# Shaping a minibinder against a CdiA-CT RNase A domain

The target, a bacterial CdiA-CT RNase A domain-containing protein from Streptomycetaceae, or possibly one domain of it: MRTRSATYPDRETAQWATQQVVTANEQLIHRWLAQSTRARLSIEAAWPARQEPVGRVLLQAMMLAGREPVEVRAARVVLRRDPARPHGFAVHATFPIHL

The starting design, a 94-residue helical minibinder: DPLPLFQARDNLRALDADIRELERARFSPRDARRARRFRRRLRSRRFRRALRRFRRYVRRGGRVSARDRAAVARAAFDVQTFYFDLRDFLLRLD

The site includes the target's N-terminal stretch from R2 to R11, its neighboring strand from V91 to F95, and a patch around its R38 and R40. Binder helices 1 and 4 lie across this arginine-rich surface. All structures and outcomes here are computed predictions, which real binding may not follow.

Each mutant is made from the incumbent, the best design so far, and compared with it. Its mutations carry forward only if it ranks better. Residues belong to the binder unless marked as the target's.

## The helix faces and the C-terminal tail

What does L3->V + F6->V + L91->A do? L3 rests on target T7, F6 covers target Y8 through R11, and L91 sits against target R40, S42 and V78. The mutant ranks far worse. V3 loses contact, V6 only grazes target R11, and A91 keeps just a backbone hydrogen bond to target R38. Smaller side chains probably bury too little surface, though no single mutation can be blamed.

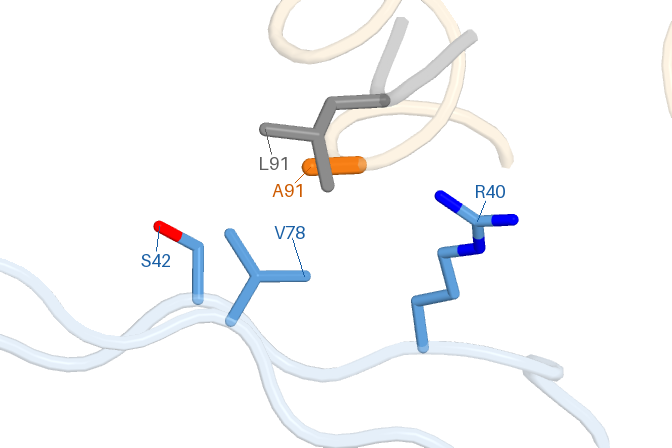
L91->A beside target R40, S42 and V78, with the old side chain gray, the new one orange and target residues blue. Here and below, any dashes link polar atoms that lie close in one sampled model; only those that persist from model to model count as bonds in the text.

A14 lies against target H92, so how does the larger side chain of A14->I fare? It is predicted to weaken binding greatly. I14 reaches both target H92 and A93, but R13 loses its hydrogen bond to the backbone of target H92. A branched side chain may wedge helix 1 away from a surface that alanine lets it approach.

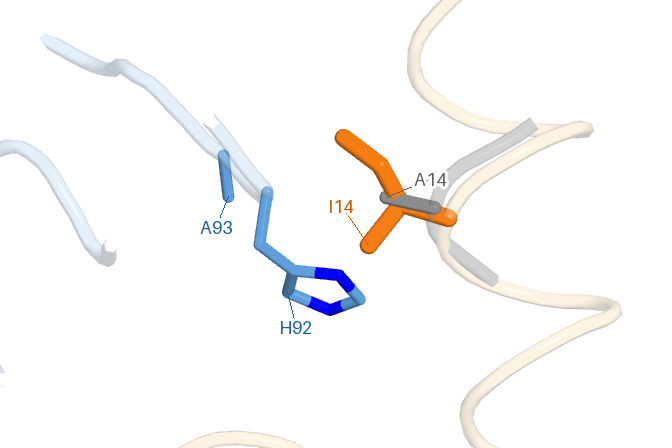
A14->I next to target H92 and A93.

What about A14->D + D85->E + L91->M? A14 meets target H92, D85 forms a salt bridge with target R2, and L91 leans on target R40, S42 and V78. The combination is computed to be highly unfavorable. No reliable bound arrangement emerges, so there are no contacts to interpret. Burying a charge at position 14 is one possible cause.

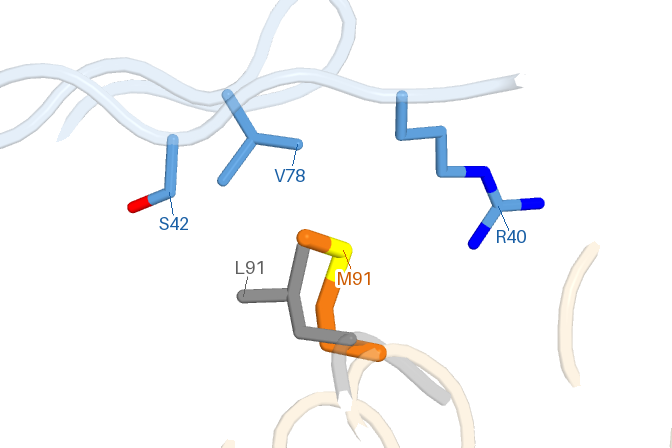
L91->M with target R40, S42 and V78.

At the tail, D94 touches target R38 and hydrogen bonds to it through its own backbone. What follows from D94->Q? This mutant ranks better and becomes the incumbent. Q94 lies along target R38 and R40 and hydrogen bonds to the latter's backbone, although D18 loses its salt bridge to that arginine. The longer amide's reach may explain the gain in this setting.

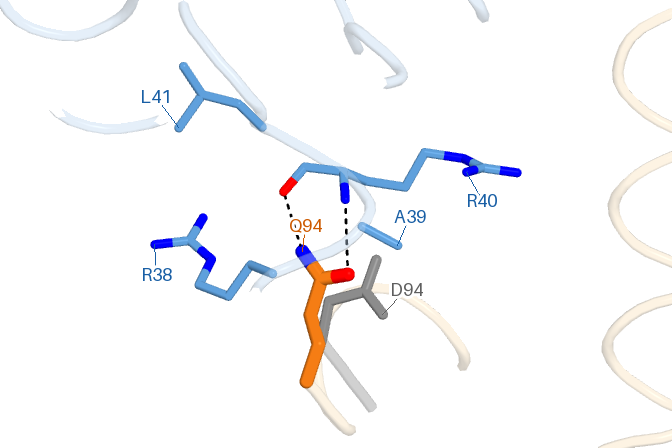
D94->Q near target R38, A39, R40 and L41.

How does A17->Y + R24->G + R87->E compare? A17 skims target H92, R24 has no lasting partner, and R87 rests on target F95. The mutant is predicted to bind more tightly, and all three mutations join Q94 in the incumbent.

Y17 now lies against target R80 and H92, while G24 makes no contact. E87 forms a salt bridge with target R40, hydrogen bonds to target H92 and touches target V78. Target R40 also regains D18 and picks up L90, while letting go of Q94. An acid beside an arginine and a ring that fills a gap are both plausible benefits, but this mutant cannot separate them.

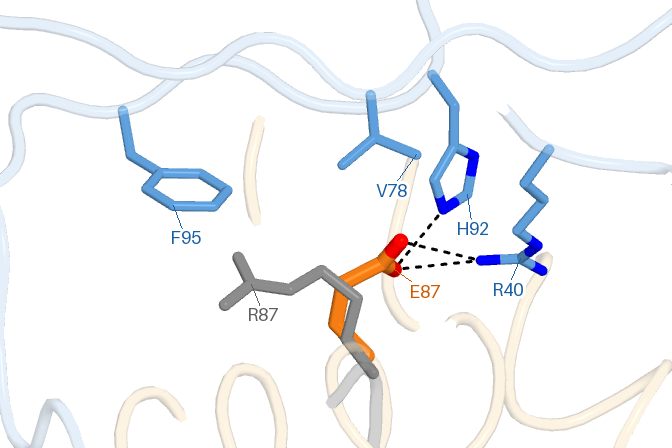
R87->E among target R40, V78, H92 and F95.

## The helical bundle and the target's N-terminal strand

Where does L3->Q + A14->Y + F84->L lead? L3 contacts target T7, A14 faces target H92, and F84 spans target T3, S5, A6 and F95. The set is predicted to be very harmful. Q3 makes only glancing contact, Y14 meets target H92 and A93, and L84 touches target R4 and F95. T81 loses its hydrogen bond to the target's backbone, and D85 its salt bridge. Crowding at position 14 and loss of the ring at 84 could both contribute.

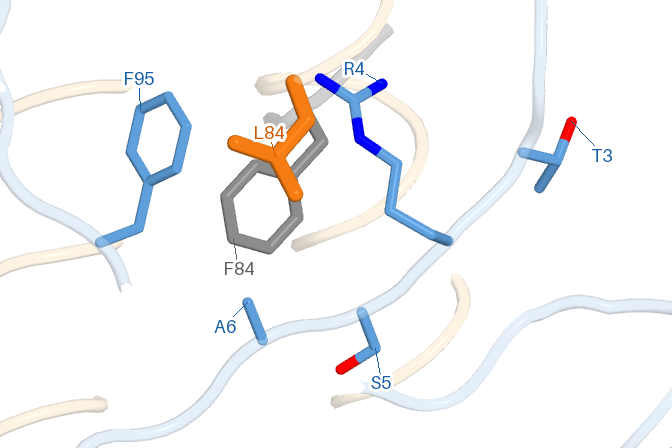
F84->L beside target T3 through A6 and F95.

F54, in helix 3, has no stable contact with the target. Does F54->L matter? It is predicted to be harmless but brings no gain, so the incumbent stays. L54 is also away from the interface, which probably explains the indifference.

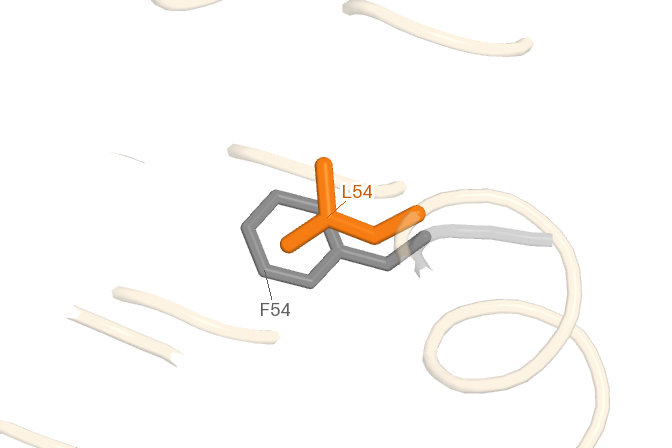
F54->L, with no target residue near enough to draw.

F77 nestles among target R4, S5, L58 and M63, and T81 hydrogen bonds to target R4, including its backbone. What comes of F77->W + T81->D? The pair ranks worse. D81 gains salt bridges to target R2 and R4 but gives up the bond to the backbone, and W77 loses target R4. The added charge pairing apparently cannot make up for the original fit.

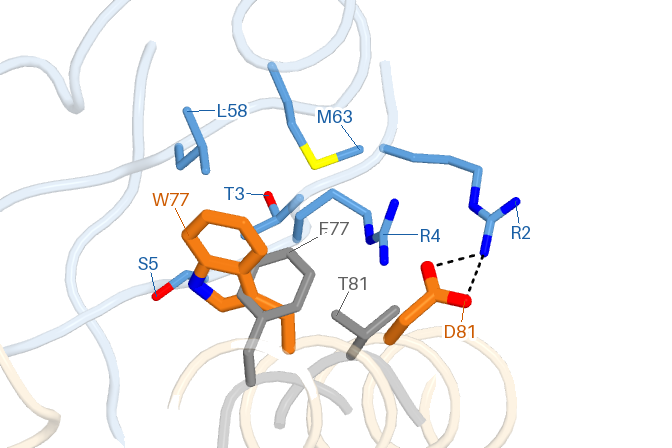
F77->W + T81->D with target R2 through S5, L58 and M63.

## Around target R38 and R40

In the incumbent, Q94 only brushes target R38. What happens on reversing the earlier mutation with Q94->D? The ranking hardly moves, and Q94 stays. D94 brushes the same arginine, while L91 loses its backbone hydrogen bond to it. Glutamine's earlier advantage may have depended on contacts with target R40 that it no longer makes.

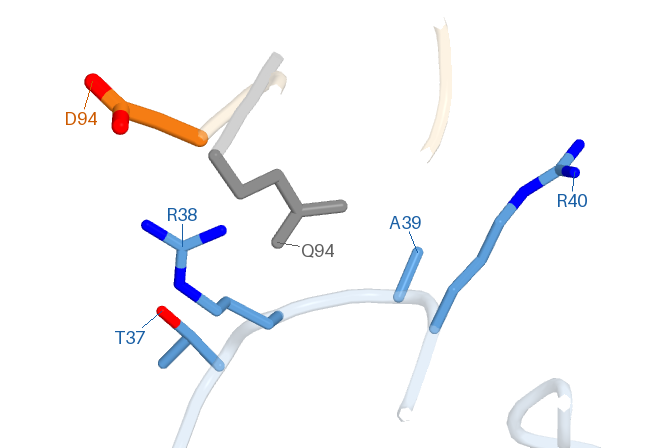
Q94->D beside target T37 through R40.

And if Q94->W puts a large ring in place of that light touch on target R38? The mutation is computed to be neutral and is not kept. W94 skims target R38, A39 and R40 without settling, perhaps because the chain end is too mobile.

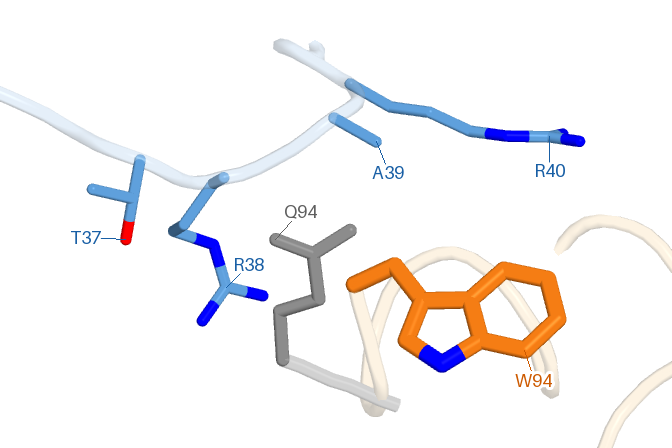
Q94->W near target T37 through R40.

D18 forms a salt bridge with target R40 and a hydrogen bond with target H92. What is the effect of D18->G? The mutant is predicted to bind more weakly. G18 makes neither interaction, and E87 slips off target V78. The missing carboxylate is the likely cause, though glycine may also loosen the helix.

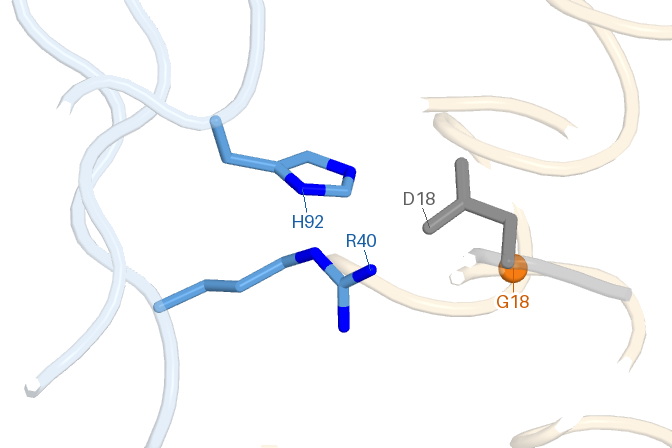
D18->G facing target R40 and H92.

E21 also pairs with target R40, so what does the charge reversal E21->K do? The mutant ranks about the same, and E21 remains. K21 has only marginal contact with that arginine. The bridge from position 21 seems dispensable, perhaps because D18 and E87 already engage the same charge.

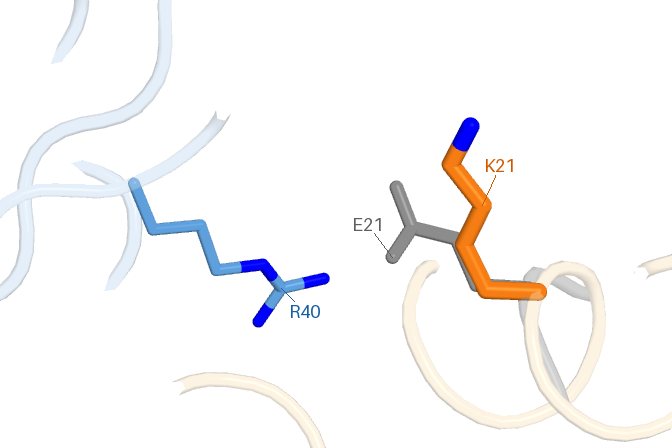
E21->K next to target R40.

Back at the tail, where Q94 grazes target R38, does the acid of Q94->E make a difference? Predicted binding is essentially unchanged, and the incumbent stands. E94 finds no lasting partner, suggesting that a nearby opposite charge is not enough to hold a loose terminus.

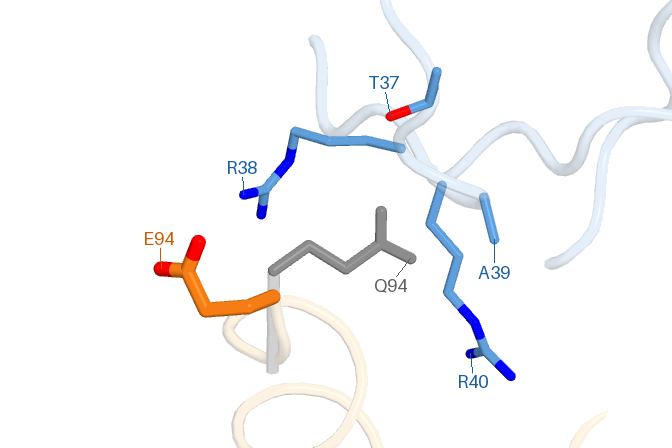
Q94->E alongside target T37 through R40.

## Along helices 4 and 1

How does L3->Y + F84->A + D85->E turn out? L3 touches target T7, F84 covers target T3, S5, A6 and F95, and D85 pairs with target R2. The mutant ranks far worse. Y3 and E85 keep those partners, but A84 scarcely reaches target T3. F77 also loses target S5 and L58, and Q80 its hydrogen bond to target S5. The contacts suggest a gap left by the ring, although F84->A is not tested alone.

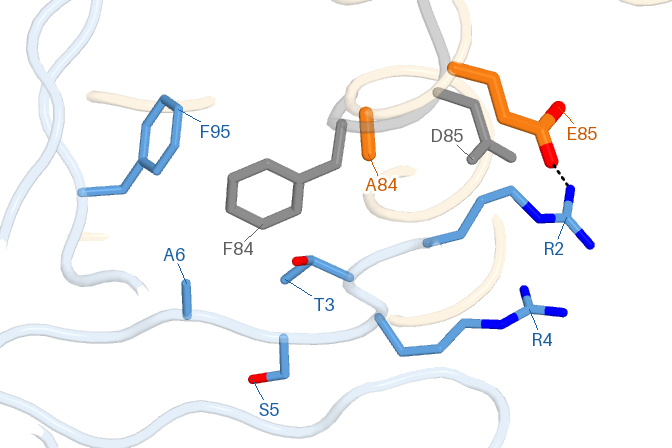
F84->A + D85->E with target R2 through A6 and F95.

Y17 lies against target R80 and H92, while D85 bridges to target R2. What does Y17->Q + D85->H bring? It is computed to be unfavorable. Q17 touches and hydrogen bonds to target H92 but misses target R80, and H85 meets target R2 with a hydrogen bond in place of the salt bridge. The lost aromatic surface, the lost charge or both may be responsible.

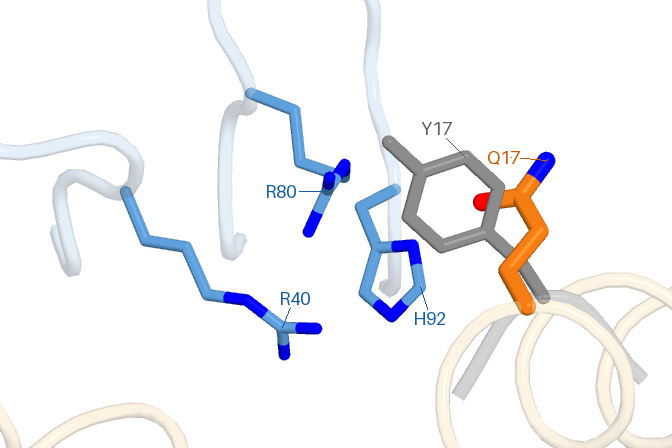
Y17->Q near target R40, R80 and H92.

What if Q80->Y replaces the glutamine that hydrogen bonds to target S5 and the backbone of target A6? The mutation is predicted to weaken binding. Y80 merely grazes target R4, F77 loses target S5 and L58, and T81 no longer bonds to the target's backbone. The ring probably cannot mimic the amide and displaces its neighbors from the strand.

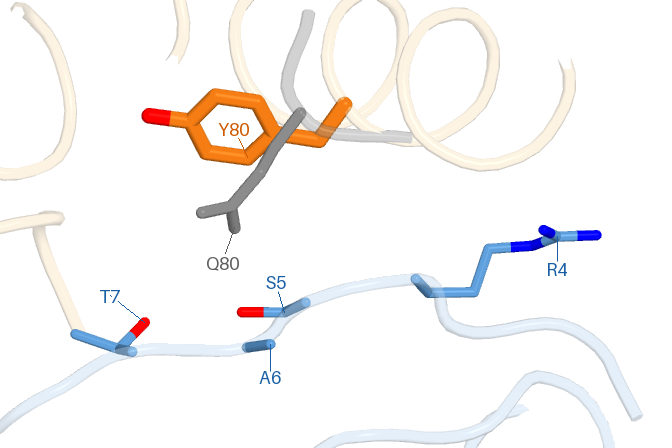
Q80->Y beside target R4 through T7.

R13 hydrogen bonds to the backbone of target H92, and E21 pairs with target R40. How does the nonpolar pair R13->M + E21->L fare? It ranks level with the incumbent and is not adopted. M13 loses contact and L21 only skims target R40, so neither polar interaction appears essential. This hints that the earlier cost of A14->I involves more than R13's lost bond.

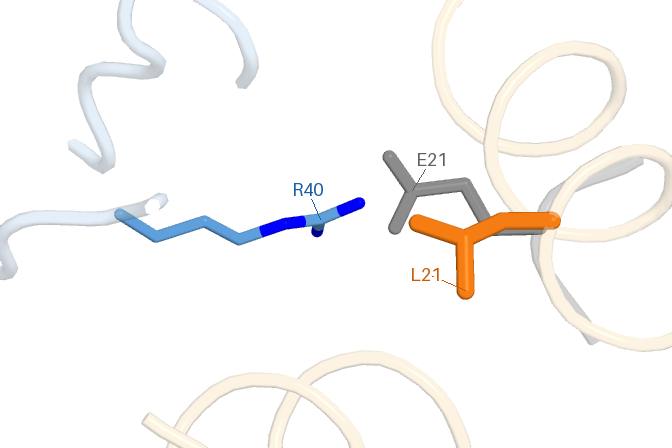
E21->L facing target R40.

What about R9->E + Y83->F? R9 has no stable partner in the incumbent, and Y83 lightly touches target A93 and F95. The pair is predicted to strengthen binding and passes into the incumbent. E9 has no partner either, and F83 just brushes target A93, so the contacts do not explain the gain. R9 sits near target R11 in the starting design, which makes relief of charge repulsion one possibility.

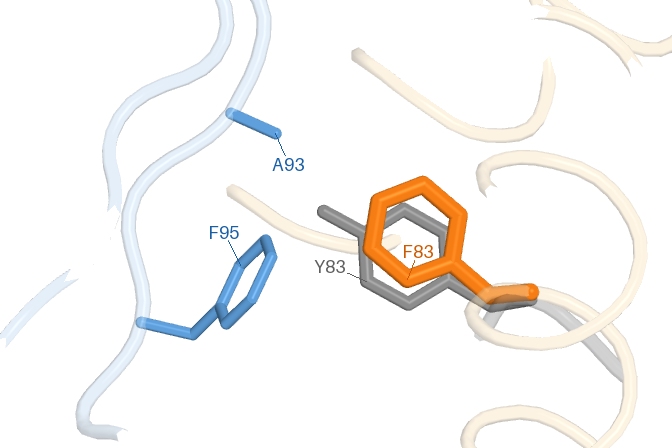
Y83->F near target A93 and F95.

How does L3->Q + F6->I + E21->D compare? L3 rests on target T7, F6 spreads over target Y8 through R11, and E21 bridges to target R40. The mutant is predicted to bind far more weakly. D21 keeps the bridge, and Q3 shifts to target P9 and D10 and bonds to the backbone of target R11. I6 retains only target R11, and F77 loses target S5 and L58. The binder may sit differently without the ring at position 6, though that mutation is not isolated.

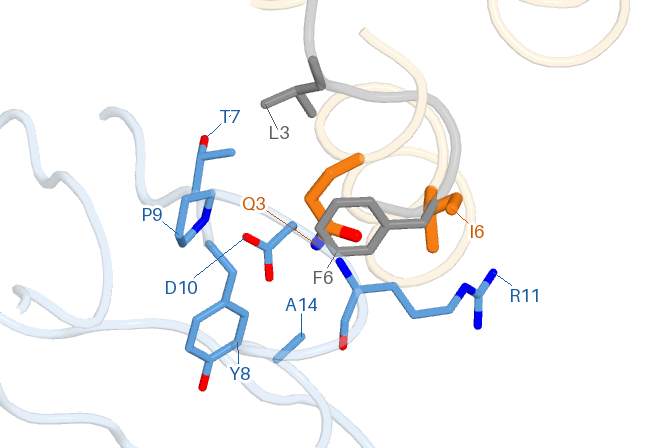
F6->I + L3->Q with target T7 through R11 and target A14.

## The whole interface

The best design carries R9->E + A17->Y + R24->G + Y83->F + R87->E + D94->Q and ranks far better than the start.

Its sequence: DPLPLFQAEDNLRALDYDIRELEGARFSPRDARRARRFRRRLRSRRFRRALRRFRRYVRRGGRVSARDRAAVARAAFDVQTFFFDLEDFLLRLQ

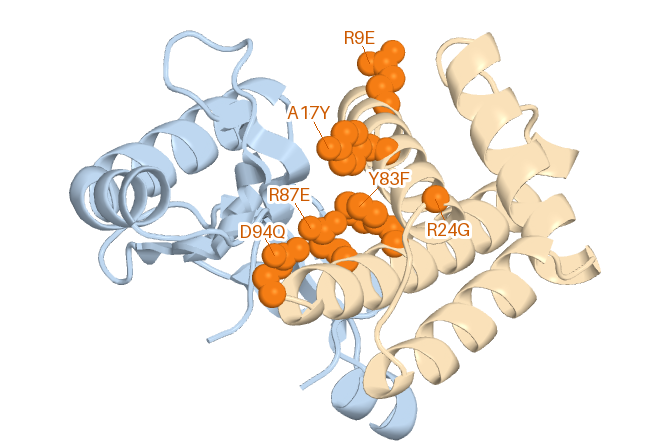
The final complex, with the target pale blue, the binder pale orange and side chains that differ from the start as orange spheres.

Along the target's N-terminal stretch, the predictions favor phenylalanines at binder positions 6, 77 and 84, with Q80 and T81 hydrogen bonding to the strand's backbone and D85 paired with target R2. Around target H92 and R40, they favor a small alanine at 14, an aromatic at 17, acids at 18 and 87, and leucine at 91. Single mutations support the choices at 14, 18 and 80. The others, like the pairing of E9 with F83, rest on combined mutations.

Positions 13, 21, 54 and, once the tail has released target R40, 94 tolerate the replacements tried. The predictions argue against adding bulk at 14, removing the acid at 18, shrinking the rings at 6 and 84, or trading hydrogen bonds to the target's N-terminal strand for a larger ring or extra charge.